# Tuning a Minibinder Against Structural Protein P5

Target, structural protein P5 from Gammaproteobacteria: MLHKAKQYTNLPRGIRNNNPLNIRENAGTDYQWEGERIKDDDPEFEEFTNPVYGIRAGARVLASYRRRGVVTLGDIIATWAPPTENDTESYINGVAQATGLQPYNTVEPNHYPALIAAMIRHENGIQPYSMELIRTGVALA

Starting minibinder, 66 residues: MKISEEDFRDILAQARRLRRAAGGRMSSEAIVEIFLEGFLVNDADIDDMERNEVIRRLAEILEAEQ

The site on the target combines helical residues, including Val52, Tyr53, Arg56, Leu133, Thr136 and Leu140, with loop residues such as Asn18, Asn50, Tyr129 and Ser130. All structures and binding effects here are computational predictions, not measurements. Each variant adds one mutation to the baseline, the best design so far.

## 1. V41M

Problem: Val41, in binder helix 2, rests against target Tyr129. Would V41M outcompete the baseline?

Solution: No, it is predicted to lose. No reliable pose emerges, perhaps because methionine is too long for this spot.

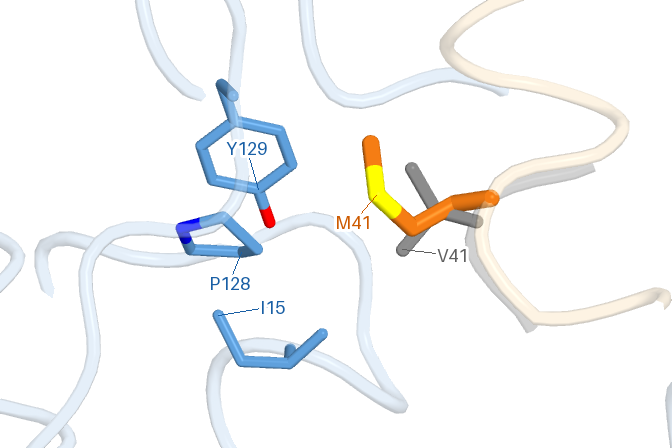
V41M near target Ile15, Pro128 and Tyr129, with the old side chain gray, the new one orange and target residues blue. Here and below, any dashes link polar atoms that lie close in one sampled model; the text follows the consensus of the predictions, so the two can differ.

## 2. D43H

Problem: Binder loop residue Asp43 has no consistent target contact. Will the target be bound less tightly after D43H?

Solution: No, tighter binding is predicted, and D43H joins the baseline. His43 also lacks a steady partner, but elsewhere binder Arg25 hydrogen-bonds to the target's Ala139 backbone. Binder Met26 replaces Leu18 against target Thr136, and binder Ile34 reaches target Val52. The benefit appears indirect.

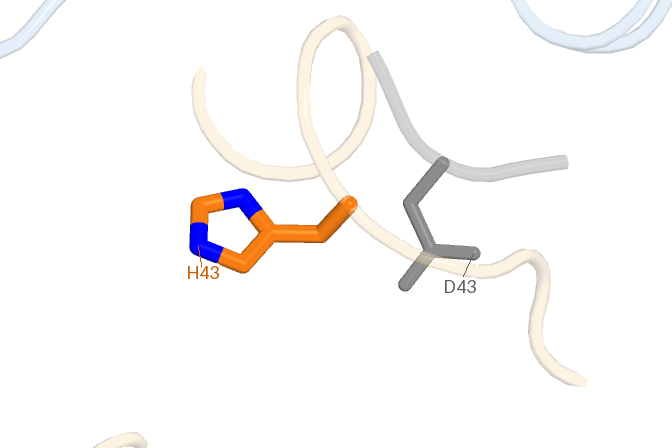
D43H, with no target residue close enough to draw.

## 3. V41F

Problem: V41F puts an aromatic ring where valine meets target Tyr129. Should we anticipate weaker binding?

Solution: Yes, much weaker binding is predicted, and the binder's placement becomes uncertain. Together with methionine, this suggests limited room at position 41.

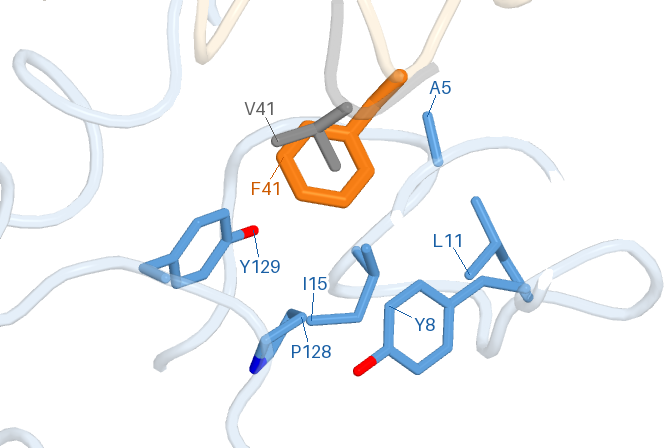
V41F with target residues including Ile15, Pro128 and Tyr129.

## 4. L40V

Problem: Leu40, in binder helix 2, has no lasting target contact. Would L40V make the complex more or less stable?

Solution: Less stable, as modelled. Val40 finds no steady partner either. Binder Asn42 gains contact with target Arg16, while binder Arg25 loses its bond to target Ala139. These contacts offer no clear explanation.

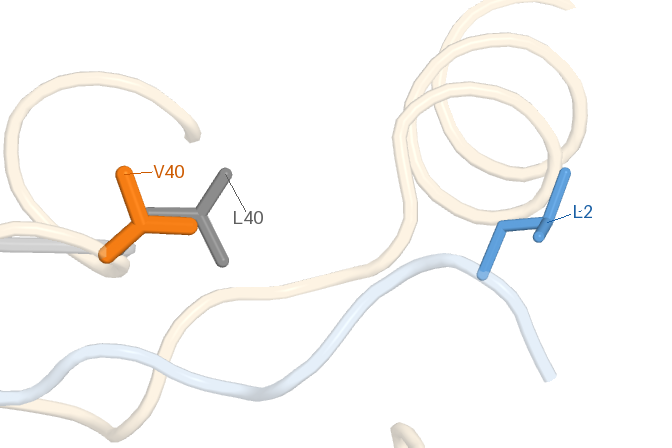
L40V near target Leu2.

## 5. E37T

Problem: Glu37, in binder helix 2, hydrogen-bonds to the backbone and side chain of target Ser130 and leans on Leu133. What should E37T do to binding?

Solution: The prediction is a large weakening, with no dependable pose. Threonine is probably too short to reproduce glutamate's bonds.

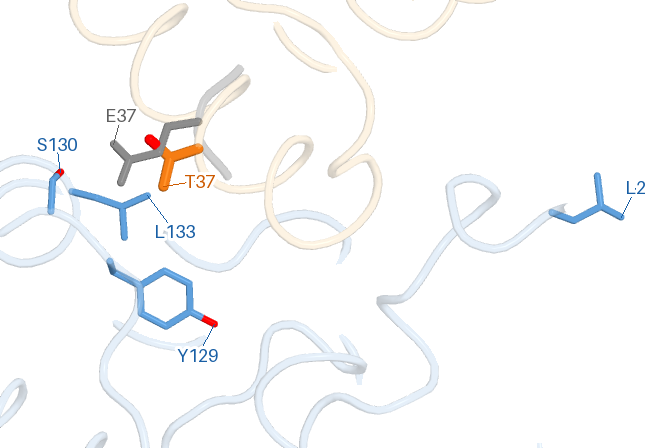
E37T near target Tyr129, Ser130 and Leu133.

## 6. E37F

Problem: E37F replaces the same glutamate, beside target Ser130 and Leu133, with a hydrophobic ring. Would it beat the baseline?

Solution: No, it is expected to lose badly, again without a trustworthy pose. Phenylalanine's side chain cannot supply those hydrogen bonds, which likely matters more than added hydrophobic surface.

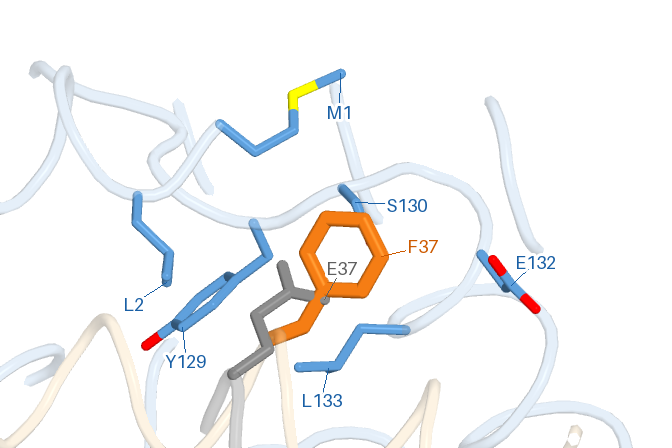
E37F laid onto the baseline pose, near target Tyr129, Ser130, Glu132 and Leu133.

## 7. Q14E

Problem: Gln14, in binder helix 1, hydrogen-bonds to target Thr49. Will Q14E loosen binding?

Solution: No, predicted binding is about equally tight, and the baseline keeps Gln14. Glu14 retains the bond and nestles against Thr49, suggesting that either similarly shaped side chain can serve.

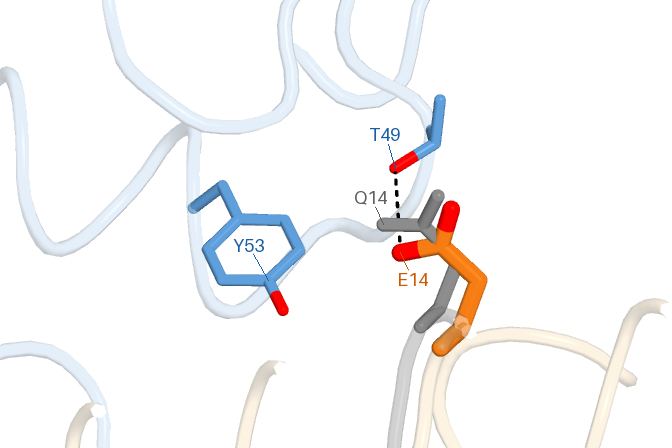
Q14E near target Thr49 and Tyr53.

## 8. A21D

Problem: Ala21, in binder helix 1, only grazes target Leu140. Would one anticipate poorer binding from A21D?

Solution: No, better binding is predicted, and A21D is carried forward. Asp21 forms a salt bridge with target Arg56 and a hydrogen bond with Tyr53, apparently outweighing repulsion from nearby target Glu34. Binder Asn42 also gains a bond to the target's Arg16 backbone.

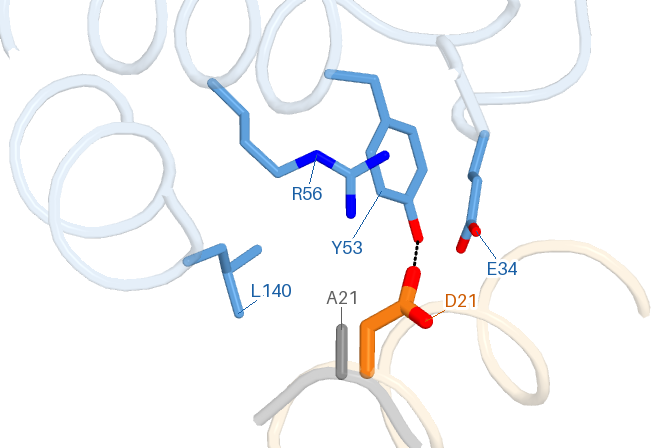
A21D among target Glu34, Tyr53, Arg56 and Leu140.

## 9. N42D

Problem: Asn42, in binder helix 2, lies against target Arg16 and hydrogen-bonds to Asn18 and the backbones of Ile15 and Arg16. Would N42D raise or lower the complex's stability?

Solution: Computed stability falls sharply, and no convincing pose remains. Asparagine's amide can donate hydrogen bonds to backbone carbonyls. Aspartate has nearly the same shape but no such donor, which probably breaks the network.

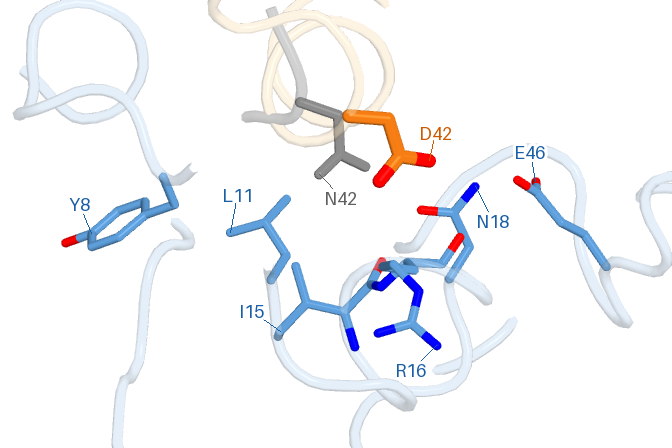
N42D with target residues including Ile15, Arg16 and Asn18.

## 10. F35V

Problem: Phe35, in binder helix 2, presses against target Asn50 and hydrogen-bonds to it through its own backbone. What would you expect F35V to do?

Solution: It greatly strengthens predicted binding and enters the baseline. Val35 gives up the packing but keeps the backbone bond. Binder Gln14 switches its hydrogen bond from target Thr49 to Asn50, and binder Asp21 settles against target Tyr53. Removing the bulky ring may let both helices seat better.

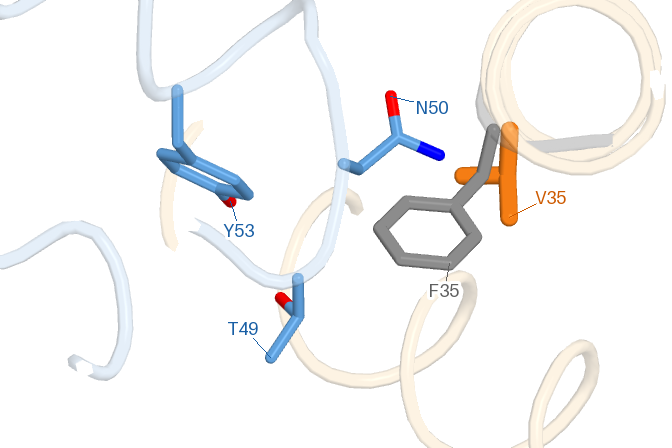
F35V near target Thr49, Asn50 and Tyr53.

## 11. L40Y

Problem: Binder Leu40 now just brushes target Lys6. Would L40Y outcompete the baseline?

Solution: Plausibly not: they are modelled as evenly matched, so Leu40 stays. Tyr40 makes no persistent contact, although binder Arg25 regains its bond to the target's Ala139 backbone. The ring seems to have little to grip.

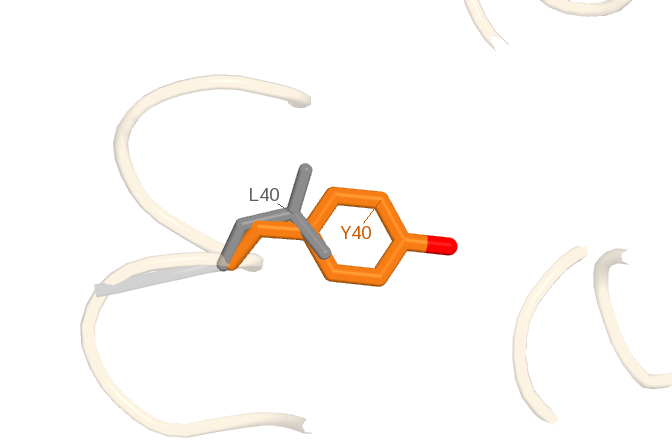
L40Y, with no target residue within drawing range.

## 12. E37H

Problem: Binder Glu37 still bonds to target Ser130 and sits against both it and Leu133. Will the target be held less tightly after E37H?

Solution: Yes, far less tightly in the prediction. His37 touches target Leu2 instead, and the binder shifts. New contacts form, including binder Leu18 with target Tyr53, but binder Gln14 loses its bond to target Asn50. As with threonine and phenylalanine, losing the Ser130 bonds is the likely cause.

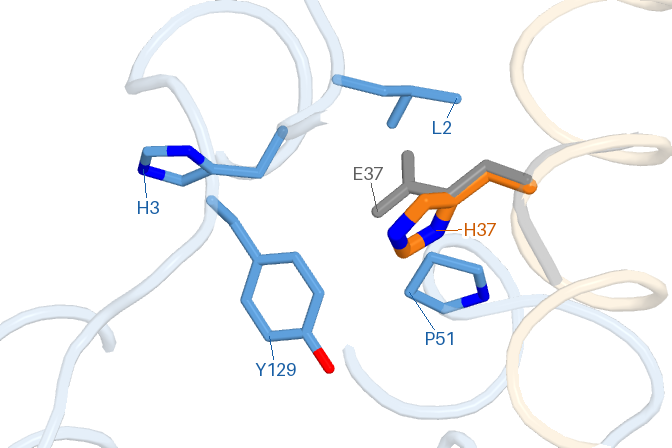
E37H near target Leu2, His3, Pro51 and Tyr129, with the old binder laid onto the new pose.

## 13. I34M

Problem: Ile34, in binder helix 2, nestles among target Val52, Glu132, Leu133 and Thr136. Should we anticipate that I34M binds less well?

Solution: Yes, weaker binding is anticipated. Met34 keeps the other partners but loses Val52, and binder Glu37 loses its packing against target Ser130. Branched isoleucine probably fills this patch better than flexible methionine.

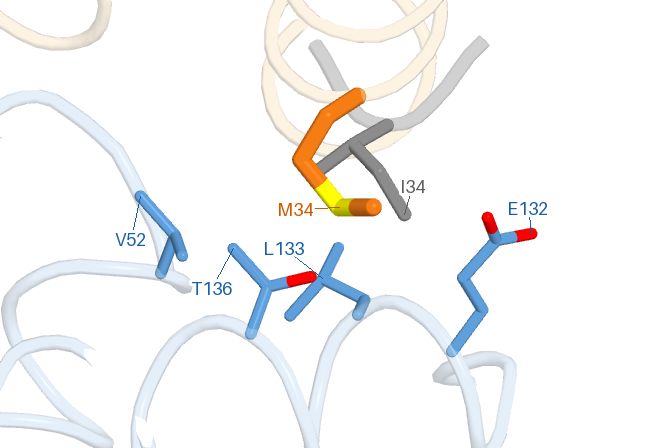
I34M among target Val52, Glu132, Leu133 and Thr136.

## 14. Q14D

Problem: Binder Gln14 now touches target Thr49 and hydrogen-bonds to Asn50. With Q14D, would the complex be more or less stable?

Solution: About equally stable, by prediction, so the baseline stands. Asp14 bonds to Thr49 instead, and binder Val41 picks up target Pro128. One polar contact seems to substitute for another.

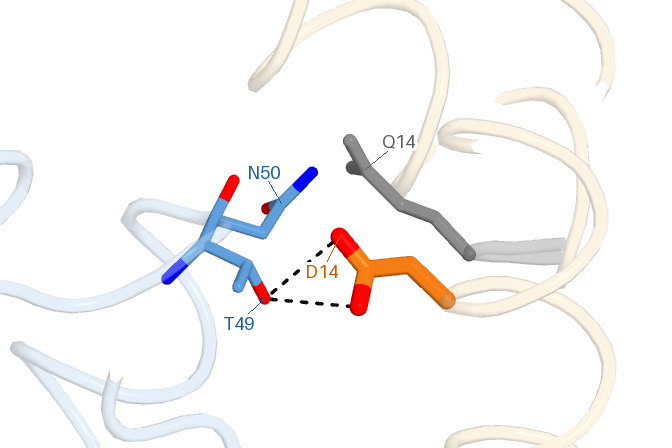
Q14D near target Thr49 and Asn50.

## 15. L18Y

Problem: Leu18, in binder helix 1, lies against target Leu140. What, if anything, should L18Y do to binding strength?

Solution: It is expected to weaken binding greatly. Yet Tyr18 keeps Leu140, adds target Thr136 and bonds through its backbone to target Tyr53. The contacts do not explain the loss, though the larger ring may strain the fit.

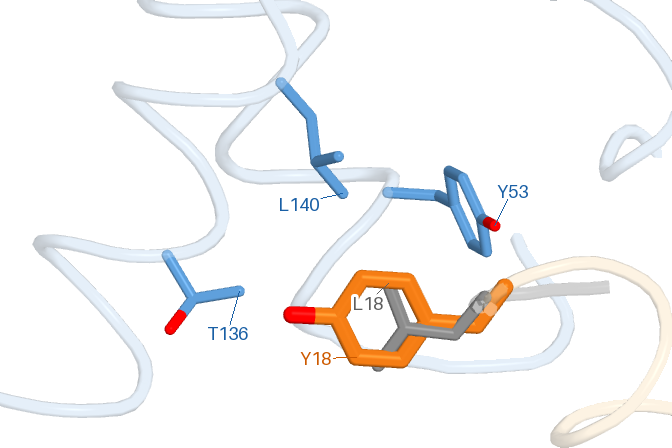
L18Y near target Tyr53, Thr136 and Leu140.

## 16. G38Q

Problem: Gly38, in binder helix 2, lightly contacts target Asn18, Asn50, Pro51 and Leu133. Would G38Q outcompete the baseline?

Solution: No, it is predicted to lose by a wide margin. Gln38 meets Pro51 and the pose shifts. Binder Arg25 gains a bond to target Ala139, but binder Glu37, Val41 and Asn42 lose contacts with target Ser130, Tyr129 and Ile15, respectively. The added side chain probably wedges the helix away.

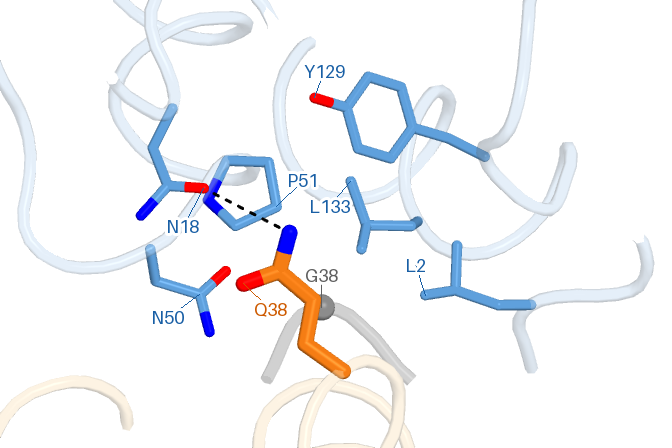
G38Q with target residues including Asn18, Asn50, Pro51 and Leu133.

## What this target wants

The best design carries D43H, A21D and F35V: MKISEEDFRDILAQARRLRRDAGGRMSSEAIVEIVLEGFLVNHADIDDMERNEVIRRLAEILEAEQ

Its interface is confidently modelled, and it is predicted to bind far better than the start.

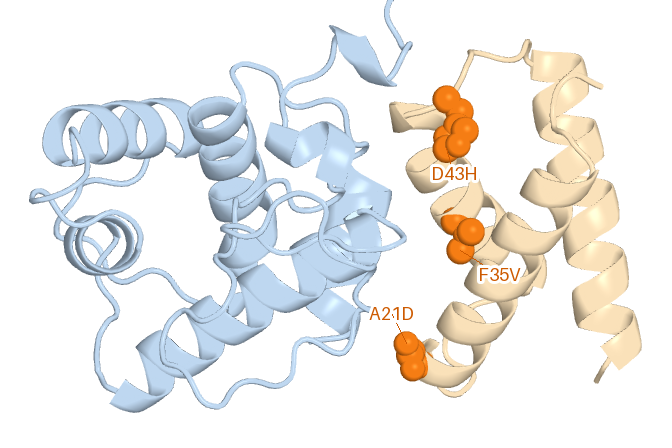
The final complex, with the target pale blue, the binder pale orange and side chains differing from the start as orange spheres.

The predictions favor a closely seated binder helix 2 with two polar anchors: Glu37 bonding to target Ser130, and Asn42 bonding to target Ile15, Arg16 and Asn18. Around these, they favor branched Ile34, compact Val35 and Val41, and tiny Gly38.

On binder helix 1, they favor Leu18 against target Leu140 and acidic Asp21 facing target Arg56 and Tyr53. Binder position 14 accepts glutamine, glutamate or aspartate. Without any steady contact, histidine is preferred to aspartate at 43, and leucine or tyrosine to valine at 40.

The main things to avoid, according to the predictions, are replacing either anchor, putting methionine at 34, and adding bulk at binder positions 18, 35, 38 or 41.